# A nanobody against a DUF4440 protein from Tessaracoccus

How can a binder grip a surface where charged side chains lie among greasy ones? Burying leucines pays, but stripping water from a neighbouring arginine or glutamate costs something unless a partner replaces it. This site, on a DUF4440 domain-containing protein from Tessaracoccus, posed that problem across helices, strands and loops.

The target: MDKASGQDVVRLEKELLTSPTRANAARLELLFHPEFTEVGRSGRLWSRKQIIAGLLSEDEWPKVATEDWNVQELSHKVVMVTYQARQGLRVSRHVSIWIRGKAGLQLRYHHATIVPDVALSR

The starting nanobody: EVQLVESGGGLVQAGGSLRLSCAASGRTDSIDAMGWFRQAPGKERTFVARISRDDGSTYYADSVKGRFTISRDNAKNTVYLQMNSLKPEDTAIYYCAASVYGYGGLFKVYWGQGTQVTVSS

Computed backbone of the complex, before any changes:
């Protein structure tokens, strides 16, 4: 896989994190794999339907700072991306699995874990 | 939606104490943590202290450790910041913040209007 494909995954991940896409039903349906699931920071498992409905119910987009991005092509069709997110009182580590299909890249899995006892003023 | 109302700010002499309060209302069942930030004149808003709702664990910025104590009253959905041994450099607008579990692996962060703390020498 070339470096441009890795940059596409990071761009798509950021689109889901902080853009008007979180309120755009057609775009969300395109980006989320049919079998998508997520484990949220509370440890709760969410289905694709639950996540899309939840995103569409939000009143405002979150403000988040991201750092420590890493992209690994696990196979020709499977890309893993990891990063750290900072949002006010919390820092979290994230992993996403993106699947390359005929219609483009789709998010297959996302997992977020709170990072305890981390300096918030770096 | 969560609404946050701060109180307890004011003018105090260096070495003195103040206690800030922040009451949360609205949909408070999804609050993960509450805490305080401050913004000194001409500077960015910076972290002061956090208290987690589930286990009451606390975390402090290095600049306030040993002088400030964050605590909570879960029955009132209120957090407090006890500020002792105040210094002129603690002068700032103090903002209450609440972290609420969101969707897509993110939090929603809510802010109060802020309360002024002025420490005179």
């Amino acid at each position: 896989m070339d470096k441009a494909s890795g940059q596409d995954v990071v761009r798509l991940e950021k689109e889901l994190l902080t853009s008007p896409t979180r309120a755009n039903a057609a775009r969300l349906e395109l980006l989320f794999h049919p079998e998508f699931t997520e484990v949220g920071r509370s440890g709760r498992l969410w289905s694709r339907k639950q996540i899309i409905a939840g995103l569409l119910s939000e009143d405002e987009w979150p403000k988040v700072a991201t750092e420590d991005w890493n992209v690994q092509e696990l196979s020709h069709k499977v890309v893993m991306v990891t990063y750290q997110a900072r949002q006010g009182l919390r820092v979290s580590r994230h992993v996403s699995i993106w699947i390359r299909g005929k219609a483009g890249l789709q998010l297959r899995y996302h997992h977020a874990t709170i990072v305890p006892d981390v300096a918030l003023s770096r | 939606e969560v609404q946050l109302v701060e109180s307890g700010g004011g003018l105090v002499q260096a070495g003195g104490s103040l206690r800030l309060s922040c009451a949360a209302s609205g949909r408070t069942d999804s609050i993960d943590a509450m805490g305080w930030f401050r913004q000194a004149p001409g500077k960015e808003r910076t972290f002061v202290a956090r208290i987690s709702r589930d286990d009451g664990s606390t975390y402090y910025a290095d600049s306030v450790k040993g002088r400030f104590t964050i605590s909570r009253d879960n029955a009132k959905n209120t957090v407090y910041l006890q500020m002792n041994s105040l210094k002129p450099e603690d002068t700032a607008i103090y903002y209450c913040a609440a972290s609420v579990y969101g969707y897509g692996g993110l939090f929603k962060v809510y802010w109060g209007q802020g309360t002024q703390v002025t420490v005179s020498s």

Numbering runs sequentially along each chain, without an antibody scheme. Every structure, and every judgement that binding rose, fell or held, came from computation rather than measurement.

At the start, the binder's CDR3 reached across the site, while its Phe37, Phe47 and Arg50 gathered around the target's Leu89. Each trial mutated the best design so far.

## Ser99→Asn

As a result of Ser99→Asn in CDR3, predicted affinity rose. Serine had simply rested against the target's Leu89. Asparagine kept that contact, added Gly88, and hydrogen-bonded to the backbone of Gln87 and Leu89. Its short amide apparently suited this loop's exposed peptide groups, and it was carried forward.

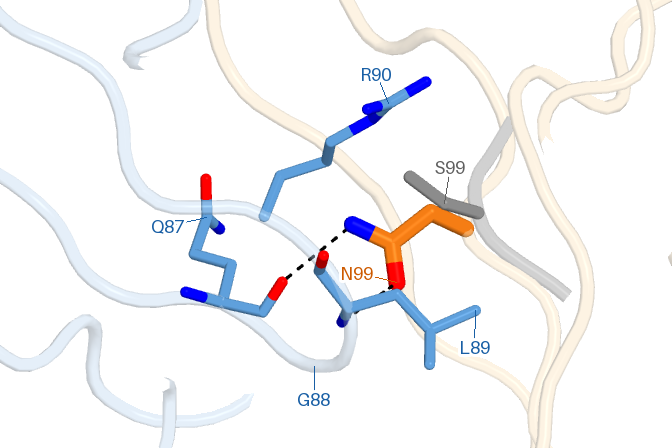
Ser99→Asn beside target Gln87 to Arg90, with the old side chain gray, the new one orange and target residues blue. Dashes in these pictures mark polar contacts in a single prediction; some don't hold up in repeat predictions, and the text doesn't count them.

## Tyr101→His

Computationally, the binder carrying Tyr101→His bound comparably to the best design so far. This CDR3 tyrosine had lain against the target's Arg41, whereas histidine found no lasting partner. That contact seemed dispensable, though tyrosine stayed.

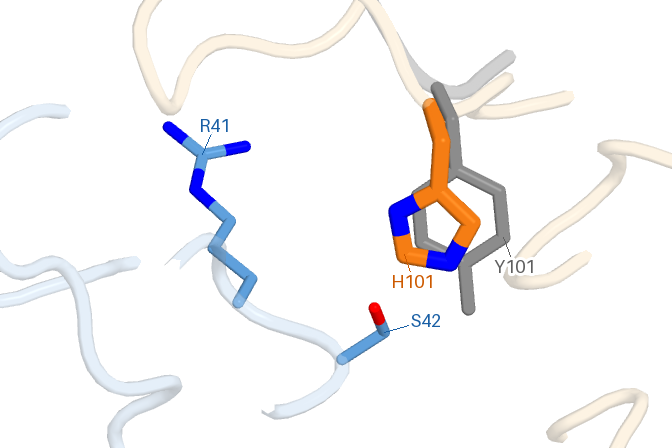
Tyr101→His with target Arg41 and Ser42.

## Asp32→Phe

Asp32→Phe against the best design so far: a large predicted advantage to the existing design. In CDR1, aspartate had formed a salt bridge with the target's Arg90. The variant could not be placed reliably, so blaming the lost charge pairing remained an inference.

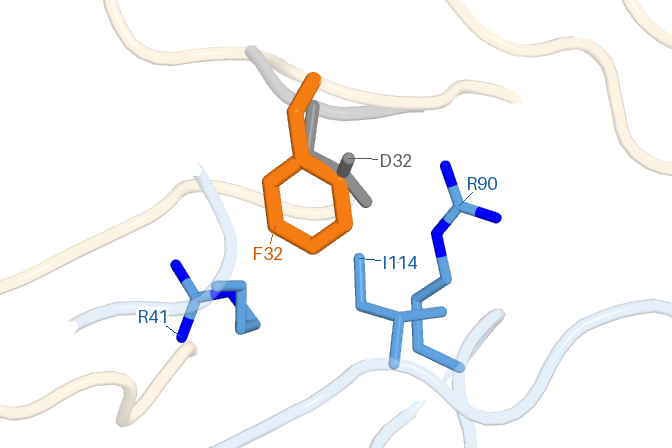
Asp32→Phe, overlaid on the earlier design's pose, with target Arg41, Arg90 and Ile114.

## Gly102→Trp and Lys108→His

The Gly102→Trp, Lys108→His variant was predicted to bind far less avidly. In CDR3, glycine had grazed the target's Arg41, Glu58 and Trp61, and lysine had leaned on Trp61. No dependable pose emerged. Tryptophan may have crowded the loop, but the mutations were never separated.

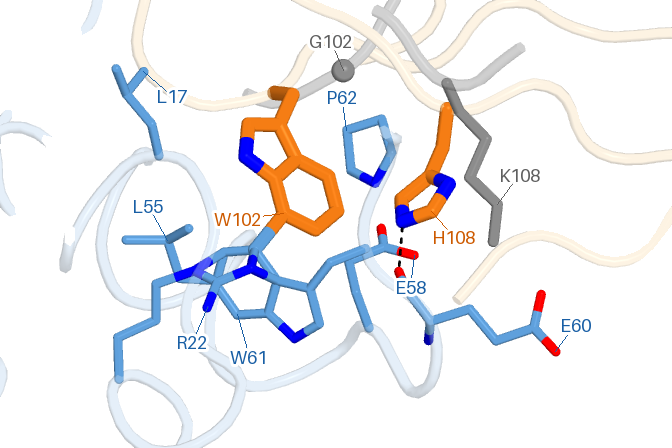
Gly102→Trp and Lys108→His near target Leu55, Glu58 and Trp61.

## Ser52→Asp and Asn99→Asp

With Ser52→Asp and Asn99→Asp, much predicted affinity was lost. In CDR2, position 52 traded its hydrogen bond to the target's Arg90 for a salt bridge. Asp99 bonded to the target backbone at Leu89 and Arg90, letting go of Gln87. A carboxylate cannot donate hydrogen bonds as an amide does, and may have been costly to bury here.

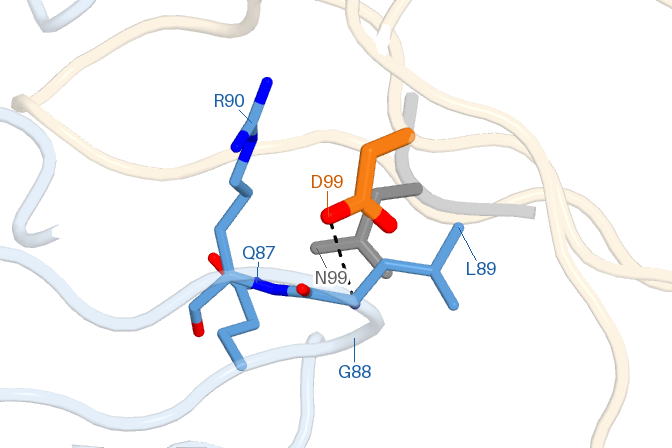
Asn99→Asp beside target Gln87 to Arg90.

## Tyr59→Gln

In the calculations, Tyr59→Gln left binding about level. This CDR2 tyrosine had covered the target's Asp117 and Val118 and bonded to the Ala119 backbone. Glutamine made do with a bond to the Val118 backbone, suggesting that the target's tail needed no ring. Tyrosine was retained.

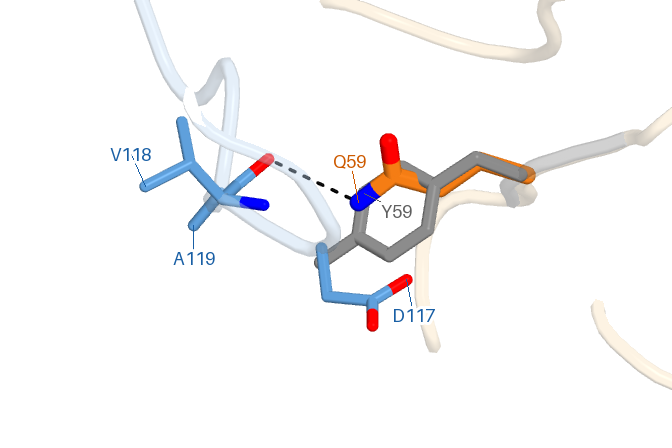
Tyr59→Gln with target Asp117, Val118 and Ala119.

## Ser30→Gly and Gly104→Tyr

Comparing Ser30→Gly plus Gly104→Tyr with the best design so far, the predicted advantage went to the variant. Position 30, in CDR1, made no steady contact before or after. In CDR3, Gly104 had offered only backbone bonds, to the target's Glu38 and His110. Tyrosine instead nestled against Leu16, Leu17, Leu107 and His110 and hydrogen-bonded to Glu13 and Ser96, plausibly matching a greasy pocket with polar edges. Both mutations were carried forward, with credit shared for now.

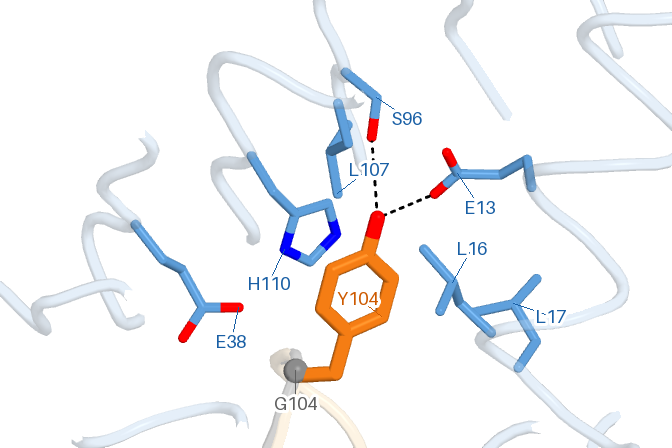
Gly104→Tyr among target Glu13, Leu16, Leu17, Ser96, Leu107 and His110.

## Ser52→Asp

The Ser52→Asp variant was expected to bind about as well as the best design so far, and serine stayed. A salt bridge again replaced the hydrogen bond to the target's Arg90, which already had the binder's Asp32 as a partner. This tie pointed to Asn99→Asp as the likelier cause of the earlier loss, although the background had since changed.

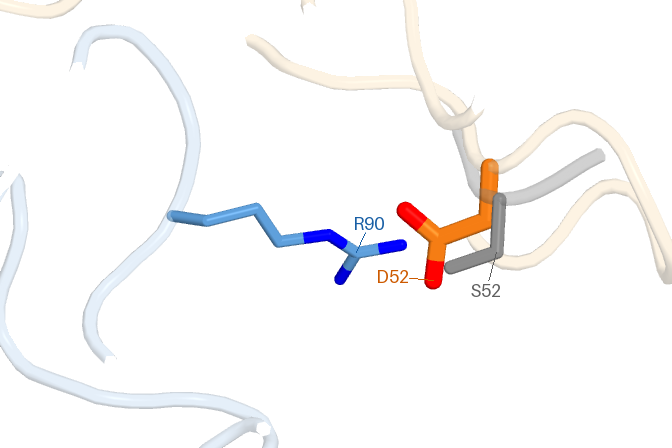
Ser52→Asp with target Arg90.

## Asn99→Gln and Tyr104→Phe

Following Asn99→Gln and Tyr104→Phe, predicted affinity fell sharply. The longer glutamine still bonded to the backbone of the target's Gln87 and Leu89, and now touched Arg90. Phenylalanine kept the pocket contacts but, lacking a hydroxyl, lost the bonds to Glu13 and Ser96. Either mutation could have contributed.

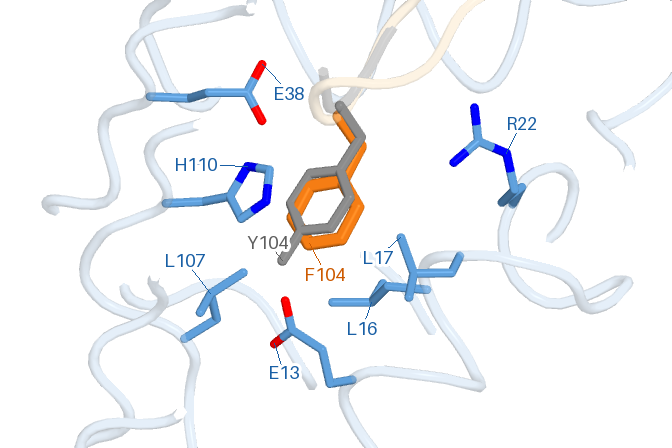
Tyr104→Phe near target Glu13, Leu16, Leu17, Leu107 and His110.

## Tyr104→Lys

Computationally, the binder carrying Tyr104→Lys compared unfavorably with the best design so far. Lysine formed a salt bridge with the target's Glu13 and a hydrogen bond to His110, but gave up Leu17 and Ser96. A flexible, charged chain probably suited this leucine-lined pocket less well than tyrosine.

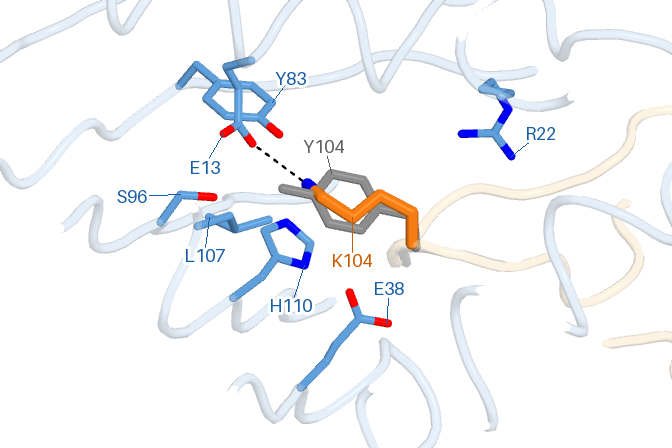
Tyr104→Lys near target Glu13, Ser96, Leu107 and His110.

## Ala33→Val and Tyr59→Phe

Ala33→Val with Tyr59→Phe against the best design so far: a predicted tie. In CDR1, valine pressed on the target's Leu89 and Arg90, which alanine had only brushed. Phe59 lay along Asp117 to Ala119 without tyrosine's hydrogen bond. The added nonpolar contact brought no evident net gain, and neither mutation was kept.

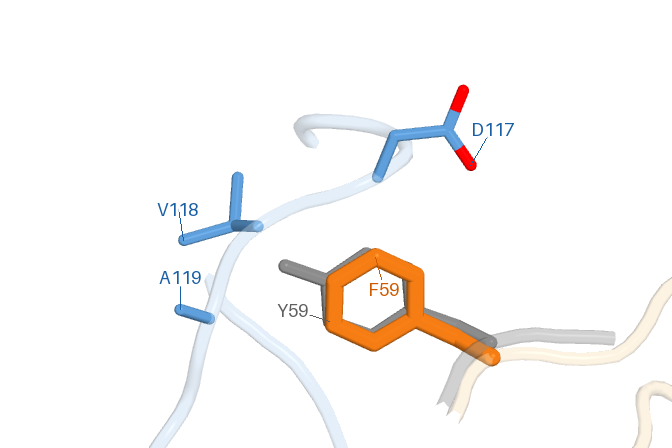
Tyr59→Phe with target Asp117, Val118 and Ala119.

## Asp32→Glu

The Asp32→Glu variant was predicted to bind about equally well. Glutamate preserved the salt bridge to the target's Arg90 and reached Ile114, while the binder's Ser52 lost its bond to Arg90. Beside the phenylalanine result, this suggested that charge mattered more than exact length. Aspartate remained.

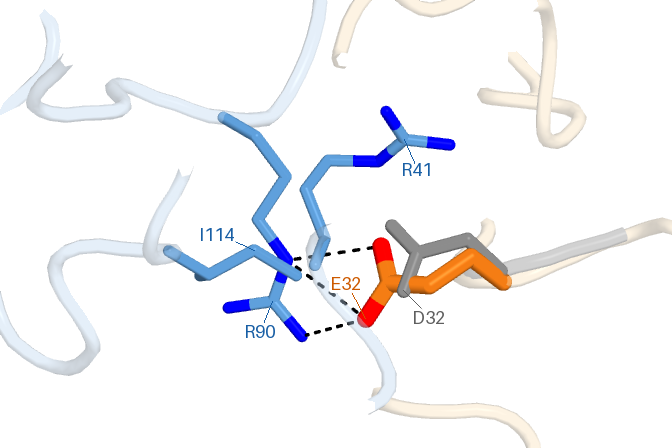
Asp32→Glu with target Arg41, Arg90 and Ile114.

## Arg50→Tyr and Tyr104→Phe

As a result of Arg50→Tyr and Tyr104→Phe, predicted affinity declined. In CDR2, tyrosine removed a positive charge near the target's Arg90 and contacted Leu89 and Leu120, but sacrificed arginine's bond to the Leu89 backbone. Phe104 again lacked the bonds to Glu13 and Ser96. Suspicion of the missing hydroxyl grew, though it was never tested alone.

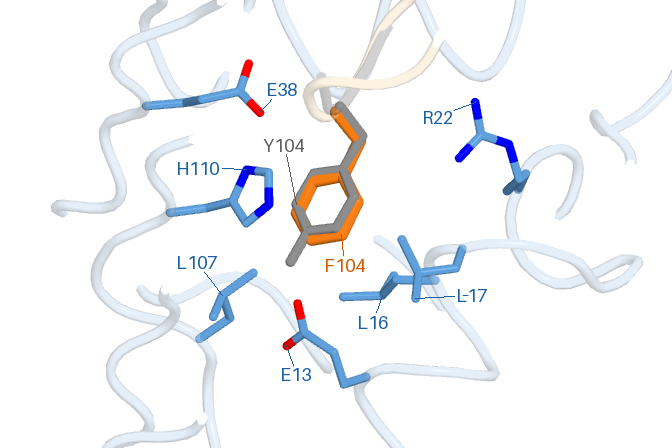
Tyr104→Phe near target Glu13, Leu16, Leu17, Leu107 and His110.

## Tyr104→Ser

In the model, the binder carrying Tyr104→Ser bound less well than the best design so far. Serine left the target's leucines untouched and fell back on backbone bonds to Glu38 and His110, as glycine had. Because the binder's Gly30 was still present, this supported tyrosine as the source of the earlier gain.

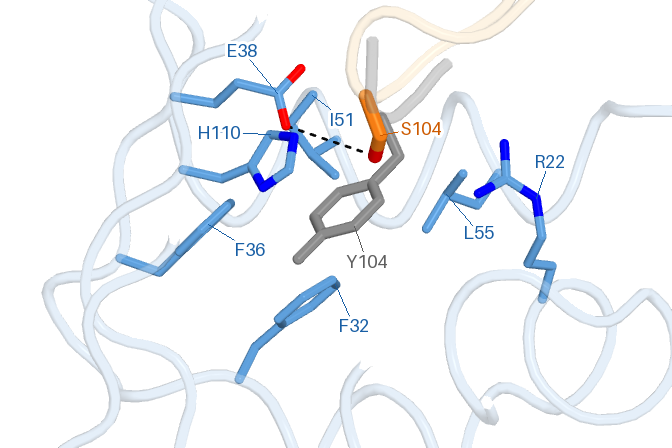
Tyr104→Ser near target Phe36, Glu38 and His110.

## Lys108→Phe

Lys108→Phe against the best design so far: a predicted advantage to the variant. By now, this CDR3 lysine had no steady partner. Phenylalanine settled against the target's Glu58, Glu60, Trp61 and Pro62. Despite the nearby acids, this loop seemed to reward a nonpolar ring beside its tryptophan and proline. The mutation was carried forward.

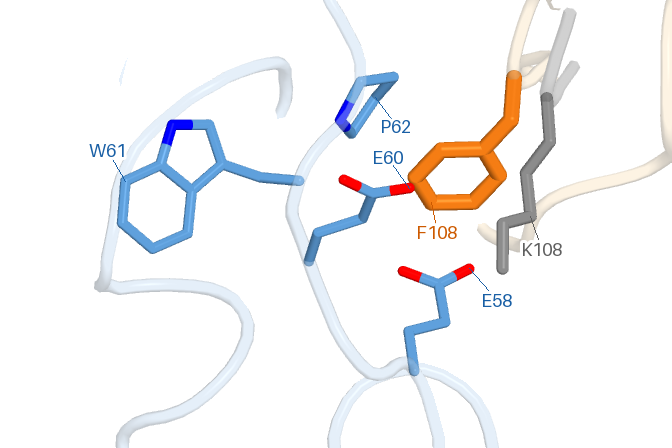
Lys108→Phe with target Glu58, Glu60, Trp61 and Pro62.

## Asn99→Ile

The Asn99→Ile variant was predicted to bind far less avidly. Isoleucine touched the target's Leu89 and Arg90 but could not reproduce asparagine's bonds to the Gln87 and Leu89 backbone. Its branched, nonpolar side chain probably left those peptide groups without partners.

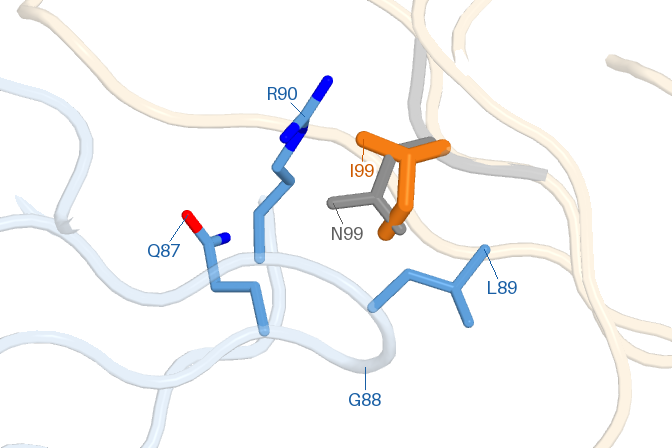
Asn99→Ile beside target Gln87 to Arg90.

## What this target wants from a binder

The best design overall combined Ser30→Gly, Ser99→Asn, Gly104→Tyr and Lys108→Phe. It was predicted to bind far better than the start, with a confidently modelled interface.

Its sequence: EVQLVESGGGLVQAGGSLRLSCAASGRTDGIDAMGWFRQAPGKERTFVARISRDDGSTYYADSVKGRFTISRDNAKNTVYLQMNSLKPEDTAIYYCAANVYGYYGLFFVYWGQGTQVTVSS

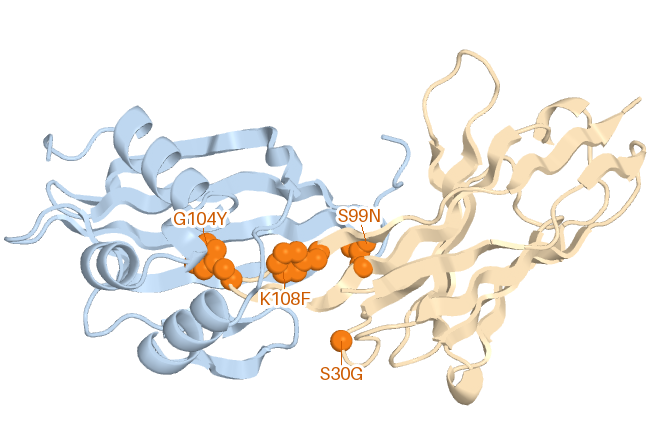
The final complex, with the target pale blue, the binder pale orange and side chains that differ from the start as orange spheres.

The predictions favored a short, neutral amide at binder position 99, facing the target's Gln87 to Leu89 backbone. Hydrogen bonds were perhaps not the whole story, since glutamine kept them in a variant that fared much worse. At 104 they favored tyrosine, whose ring met the leucines while its hydroxyl reached Glu13 and Ser96. At 108 they favored phenylalanine against Trp61 and Pro62, and at 32 an acid paired with Arg90.

The binder's Phe37, Phe47, Tyr103, Leu106 and Phe107 supplied nonpolar contacts throughout but were never varied. Positions 52, 59 and 101 tolerated the substitutions tried.

The predictions argued against phenylalanine at 32, isoleucine at 99, and lysine or serine at 104. From paired mutations, they also cast doubt on aspartate or glutamine at 99, tryptophan at 102 and phenylalanine at 104. Extra salt bridges brought no predicted gain; the favored side chains fitted the local shape and gave polar groups a partner.